The target was a GGDEF domain-containing protein from Ruminococcus gnavus: MANTDFMTELKNRNSYETDRQNLDAKKKWNGLTVAVIDVNNLKLVNDRLGHAVGDDCIVNAARVLQSVESQKVTAYRYGGDEFILLLENYSEPEKLLVRVKEKFAKYGDK

The starting binder was this nanobody, numbered sequentially like the target: EVKLVESGGGLVQPGGSLRLSCAASGRISLIRYMGWYRQTPGKQRDLVAGITSRGNTEYGDSVKGRFTISRDNTKNTVYLQMNSLKPEDTAVYYCAALVFLDGYYDPSVYWGQGTQVTVSS

Here is the predicted structure of the unmutated complex.
């Protein structure tokens, strides 16, 4: 509630900033990767198709990110159309991001 | 690269019914949402009805209870059943699809050519 985004159920911006501050205080920067993910052109979707459709895009993006969460990977909704993946001691961050991209590409498949 | 083909428009008297169809072809696995929008001259395009790939539906306030959107997943076609038609329903009706491109979270909106619906005695 204070730490989760109501629409997506991901951790929110406040939770990200708290988690990041805790990592900084403990100087756990080794193996840390931060990836920022945007829903491109969300304003166009909202303007042309309506806000309910835009919200659905946000929820669906959040579910893709949620599907890759683990003890080493945390997803946050940082803003209206911005998400963060925080990877702690993840051995191959680039491979995770490729997998995330593939999951987005399969979005909508039946 | 999605193509939308609309059909079913025409002239109908008040109280009548019409059924619009929108068939999607091309890279249809990327479609996340399809909807019907309508426009009269000099006005903005208004939501009539939409359906997500998960089956969630939405309706404009002025058509709730009279119009029904449905989807045939085997034909990638959405339908708009319009009952109890009124003169204010007169408009060009457009089919829209929200498409996400392969390998990117980058939405694009595709539109059909529009079909005229005229409700007049």
């Amino acid at each position: 509630m204070a730490n989760t985004d109501f629409m997506t159920e991901l951790k929110n911006r406040n939770s990200y900033e708290t988690d990041r501050q805790n990592l900084d205080a403990k100087k756990k920067w080794n193996g840390l990767t931060v990836a920022v993910i945007d829903v491109n052109n969300l304003k166009l979707v909202n303007d042309r198709l309506g806000h309910a459709v835009g919200d659905d895009c946000i929820v669906n993006a959040a579910r893709v990110l949620q599907s890759v969460e683990s003890q080493k990977v945390t997803a946050y909704r940082y803003g209206g159309d911005e998400f963060i993946l925080l990877l702690e001691n993840y051995s191959e961050p680039e491979k995770l991001l490729v997998r995330v991209k593939e999951k987005f590409a399969k979005y909508g498949d039946k | 690269e999605v193509k939308l083909v609309e059909s079913g428009g025409g002239l109908v008297q008040p109280g009548g019914s019409l059924r619009l169809s929108c068939a999607a072809s091309g890279r249809i696995s990327l479609i996340r949402y399809m909807g019907w929008y309508r426009q009269t001259p000099g006005k903005q395009r208004d939501l009539v009805a939409g359906i997500t790939s998960r089956g969630n539906t939405e309706y404009g306030d002025s058509v709730k209870g009279r119009f029904t959107i449905s989807r045939d997943n085997t034909k990638n076609t959405v339908y708009l059943q319009m009952n109890s038609l009124k003169p204010e329903d007169t408009a060009v009706y457009y089919c829209a699809a929200l498409v996400f491109l392969d390998g990117y979270y980058d939405p694009s909106v595709y539109w059909g050519q529009g079909t005229q619906v005229t409700v007049s005695s």

Every structure and every change in binding described here was computed, and none was measured.

The first mutant, R32H in CDR1, ranked higher than the start and became the running best. The starting nanobody could not be placed reliably on the target, whereas this one could, with H32 just grazing target G108. So faint a contact hardly explained the gain.

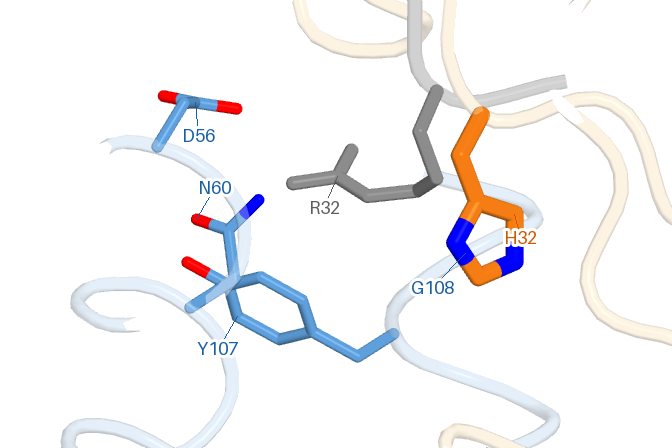
R32H, with the old side chain in gray, the new one in orange, and target D56, N60, Y107 and G108 in blue. Here and below, any dashes link polar atoms that lie close in one sampled model; only those that persist from model to model count as bonds in the text.

Y33K+S53Q ranked far lower and was dropped. In CDR1, Y33 had rested against the target's helical residues L49 and V53, while S53 in CDR2 had only brushed target Y107 and G108. The mutant had no dependable binding mode. A charged lysine plausibly suited that hydrophobic patch poorly, though either mutation could have been responsible.

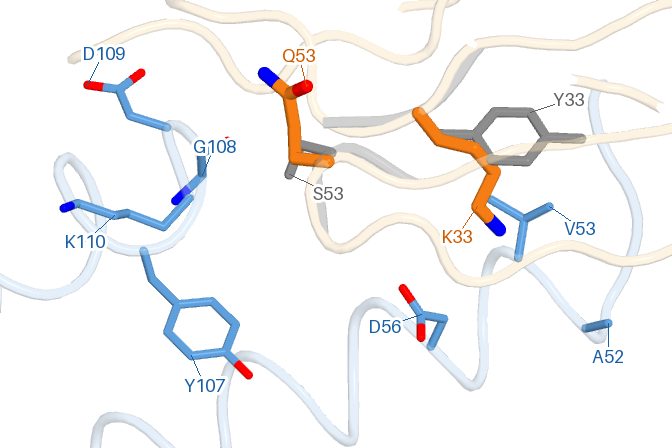
Y33K+S53Q laid onto the earlier pose, near target V53, D56, Y107 and G108.

S29D+Y33N was predicted to weaken binding greatly. Binder S29 had made only glancing contact with target D109, and again no reliable complex emerged. Both of these double mutants had removed Y33, which suggested that its ring mattered against target L49 and V53.

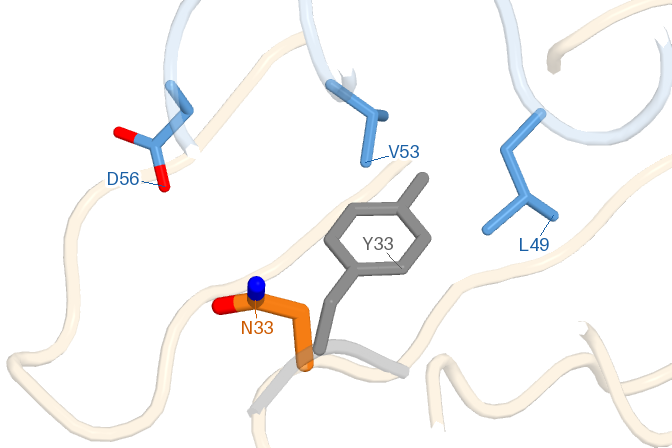
Y33N laid onto the earlier pose, beside target L49, V53 and D56.

E58L+Y105F was predicted to be beneficial, and both mutations were carried forward. In CDR2, a glutamate that had skimmed target A52 and V53 became a leucine seated against A52. In CDR3, Y105 had contacted target I37 and F104, with a backbone hydrogen bond to N40; F105 lay against target V39 and F104. Both changes put less polar groups on nonpolar surface, but their contributions could not be separated.

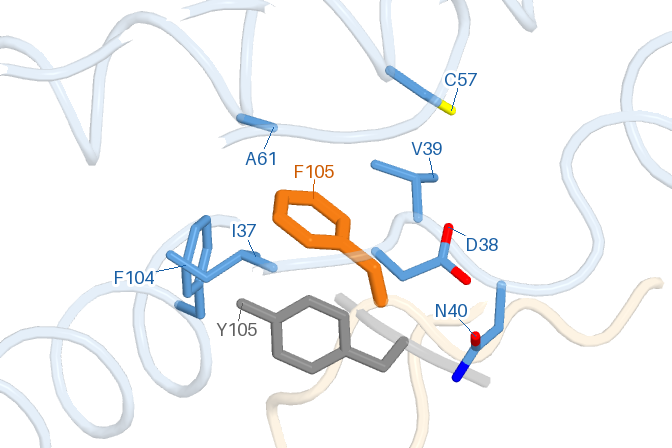
Y105F among target I37, V39, N40 and F104.

L58T ranked lower than the new running best. The threonine lost the contact with target A52, and a new hydrogen bond from binder D106 to target N41 did not compensate. Leucine's longer hydrophobic reach seemed useful here.

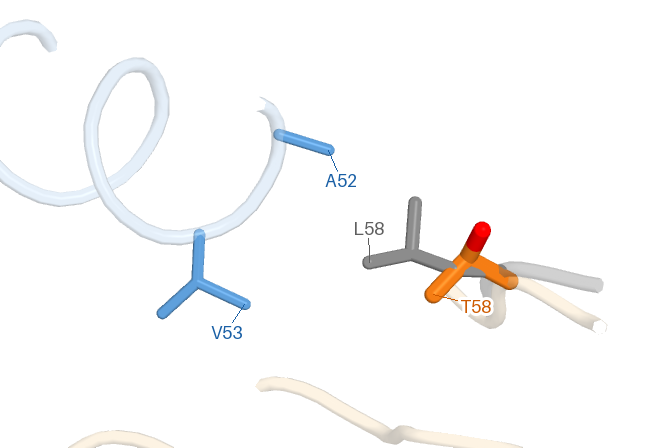
L58T beside target A52 and V53.

At the same position, L58G was predicted to be strongly deleterious. With no side chain to meet target A52, the nanobody could no longer be placed with confidence. Glycine may also have loosened the CDR2 backbone, and L58 stayed.

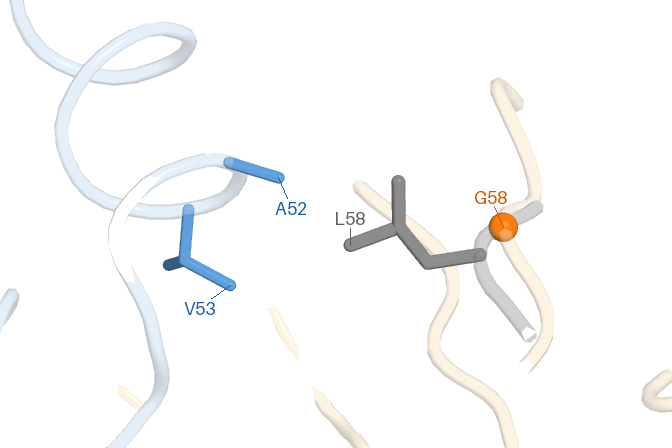
L58G beside target A52 and V53.

H32Y+Y104F was predicted to be neutral and was not kept. In the running best, H32 hydrogen-bonded to target D56 and N60, and tyrosine preserved both bonds. In CDR3, Y104 had leaned on target K101, whereas phenylalanine reached target V39, A61 and F104. Meanwhile binder F105 lost its contact with target F104, so gains and losses may have cancelled.

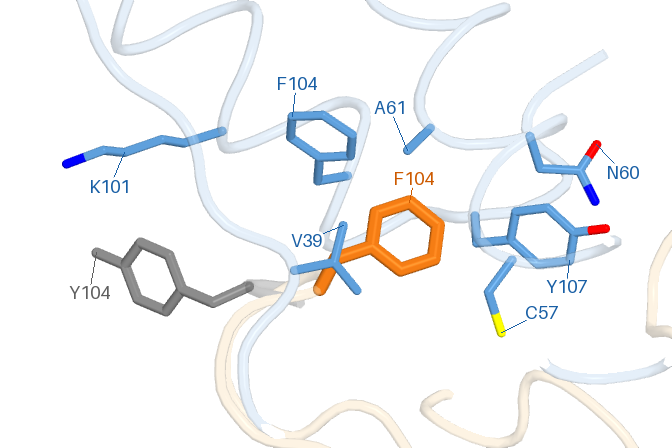
Binder Y104F with target V39, A61, K101 and F104.

H32Y+G103S ranked about level with the running best, which stood. Y32 again bonded to target D56 and N60, suggesting that either polar ring could serve there. In CDR3, S103 gave up glycine's faint touch on target A105. Binder N56 gained a hydrogen bond to target D56, without evident net benefit.

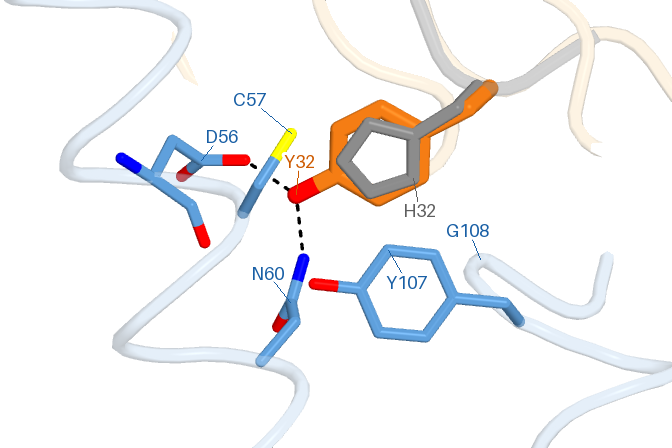
H32Y with target D56, C57, N60 and Y107.

Y33W+G103W ranked far lower. W33 still covered target L49 and V53, and W103 merely traded a light touch on target A105 for one on K101. The contacts did not account for so large a drop; added bulk or lost glycine flexibility might have.

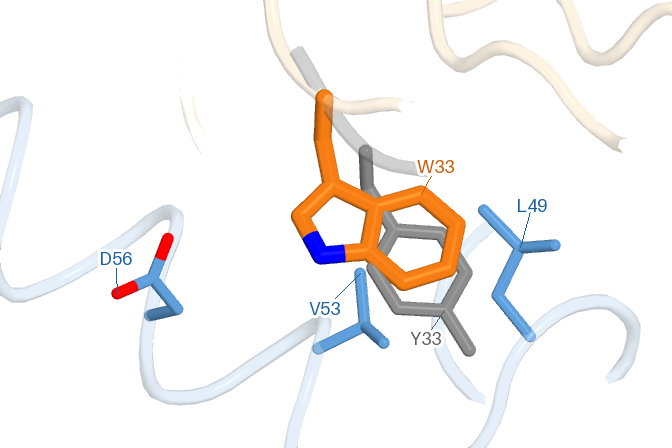
Y33W beside target L49, V53 and D56.

L30R+Y104F was predicted to strengthen binding and became the running best. In CDR1, L30 had lacked a consistent partner, while R30 lay against target A105. Binder residue 104, without its hydroxyl, left target K101 for a hydrophobic cluster of I37, V39, A61, V100 and F104. Burying the ring there looked favorable, but Y104F had brought no gain alongside H32Y, so the credit belonged to the pair.

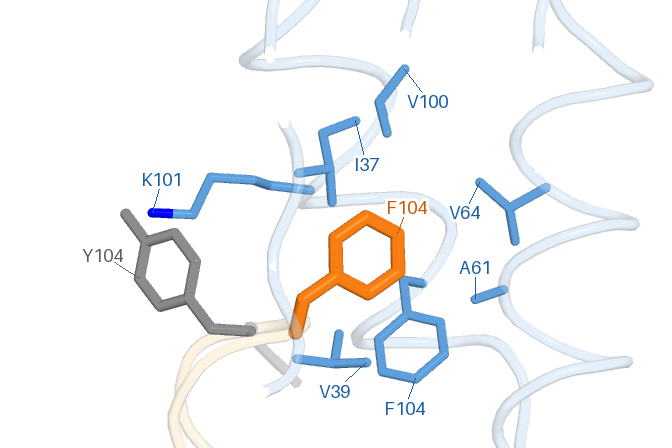
Binder Y104F with target I37, V39, A61, V100, K101 and F104.

R54I, in CDR2, was predicted to be deleterious. Arginine had formed a salt bridge with target D56, hydrogen-bonded to N60 and rested on Y107. Isoleucine only grazed the latter two. Although binder H32 gained packing against target N60, the lost polar interactions probably counted for more.

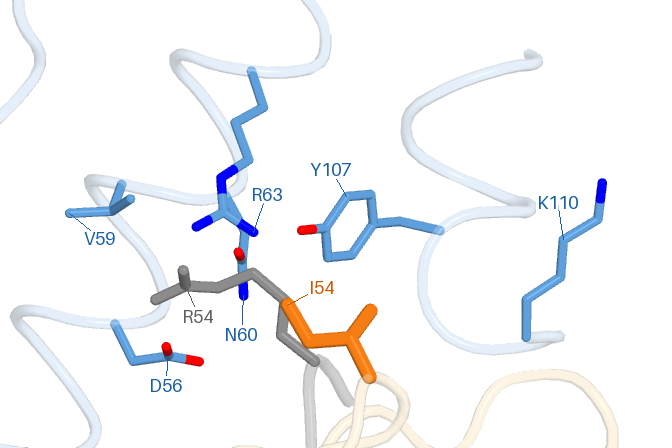
R54I with target D56, N60 and Y107.

G103S+F104Y ranked lower. Serine settled against target K101, where glycine had made only light contact, but the restored tyrosine left the hydrophobic cluster and found no lasting partner. That fitted a cost for burying a hydroxyl, although the serine could have contributed.

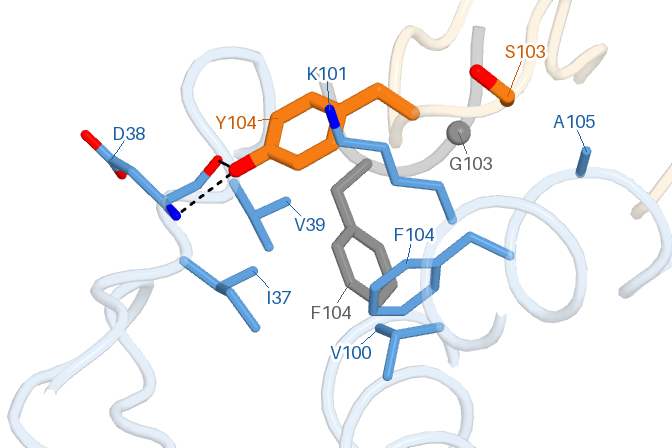
G103S+F104Y with target I37, V39, V100, K101 and F104.

With R54V, binding was predicted to weaken. Valine contacted target G108 in place of arginine's partners D56, N60 and Y107, and binder F100 came away from target C57. Neither branched hydrophobic residue had matched arginine, presumably because this site favored its length and positive charge.

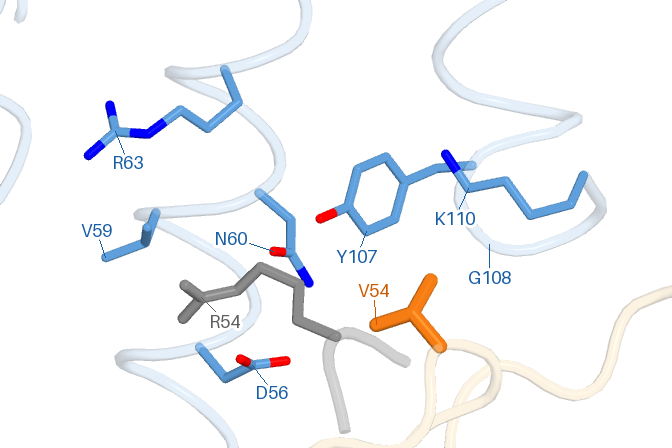
R54V with target D56, N60, Y107 and G108.

L58W+F104L ranked below the running best. Tryptophan kept target A52 and added D56, and binder P107 picked up target N40. But L104 abandoned the hydrophobic cluster for target K101. Hydrophobicity without an aromatic ring may have been insufficient there, though the tryptophan's effect was not isolated.

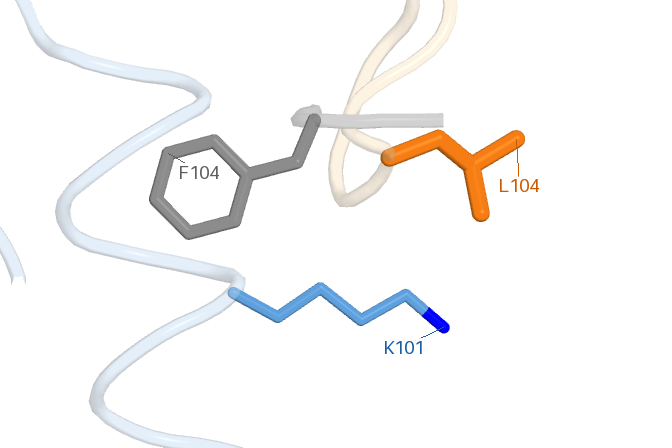
F104L near target K101, with the old binder laid onto the new pose.

Y33M was predicted to weaken binding sharply. Methionine lost target L49 and scarcely reached V53, while binder H32 gained packing against target N60. Here position 33 had changed alone, giving the clearest sign that a flexible nonpolar chain could not stand in for tyrosine.

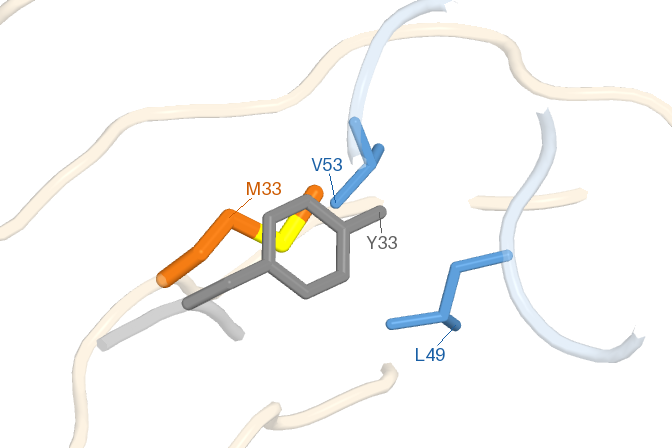
Y33M beside target L49 and V53.

D102G+D106N ranked higher, and both CDR3 mutations were kept. D102 had had no regular partner and G102 only brushed target A105, while residue 106 grazed target N41 before and after. The firmer gains lay elsewhere, with binder R30 against target D109 and binder F105 against target N41. Removing two negative charges, or adding flexibility, may have let the nanobody settle more closely.

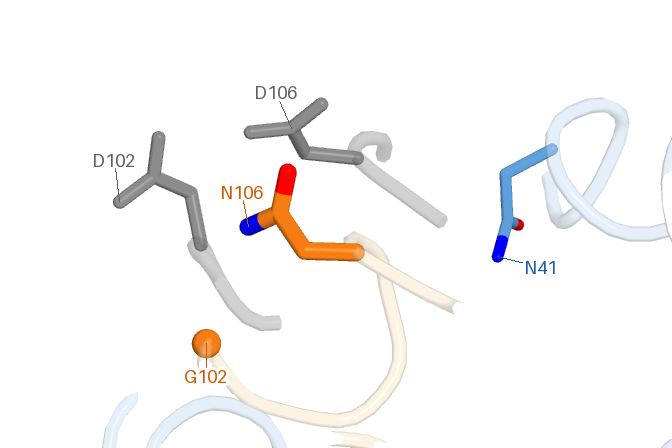
D102G+D106N with target N41.

That mutant was the best overall. It carried L30R+R32H+E58L+D102G+Y104F+Y105F+D106N, ranked far higher than the start and had a confidently predicted interface: EVKLVESGGGLVQPGGSLRLSCAASGRISRIHYMGWYRQTPGKQRDLVAGITSRGNTLYGDSVKGRFTISRDNTKNTVYLQMNSLKPEDTAVYYCAALVFLGGFFNPSVYWGQGTQVTVSS

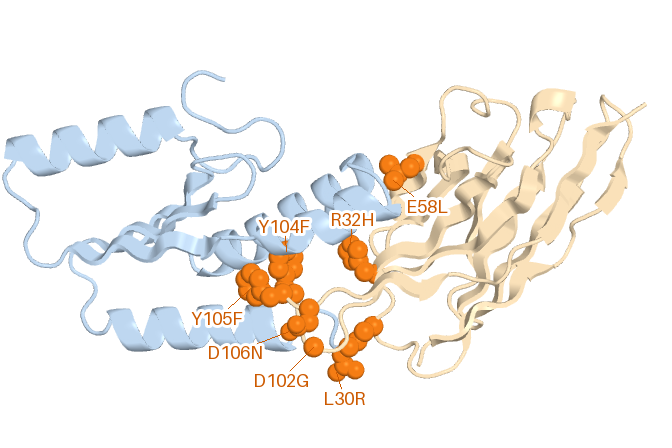
The whole final complex, with the target in pale blue, the binder in pale orange and side chains that differ from the start as orange spheres.

So what did this target want? The predictions favored phenylalanines at binder positions 104 and 105, although neither was tested alone. The first ended up among target V39, L42, C57, A61, F104 and Y107, secured by backbone hydrogen bonds, and the second lay against target V39, N41 and F104. Nearby, binder F100 covered target C57 and Y107.

They also favored broad hydrophobic coverage of the target's helical surface at V45, L49, A52 and V53. Tyrosine at binder 33 and leucine at 58 were preferred there, supported by CDR3 residues L98, P107 and V109 and framework residues Y37 and W111.

Around target D56 and N60, the preference was polar: a hydrogen-bonding ring at binder 32 and arginine at 54, although R54 was not among the final model's main contacts. Binder R30 added a salt bridge to target D109.

What the predictions argued against was replacing binder Y33, shrinking L58 or making R54 hydrophobic and, less certainly because these changes came in pairs, having tyrosine or leucine at 104 or keeping the aspartates at 102 and 106.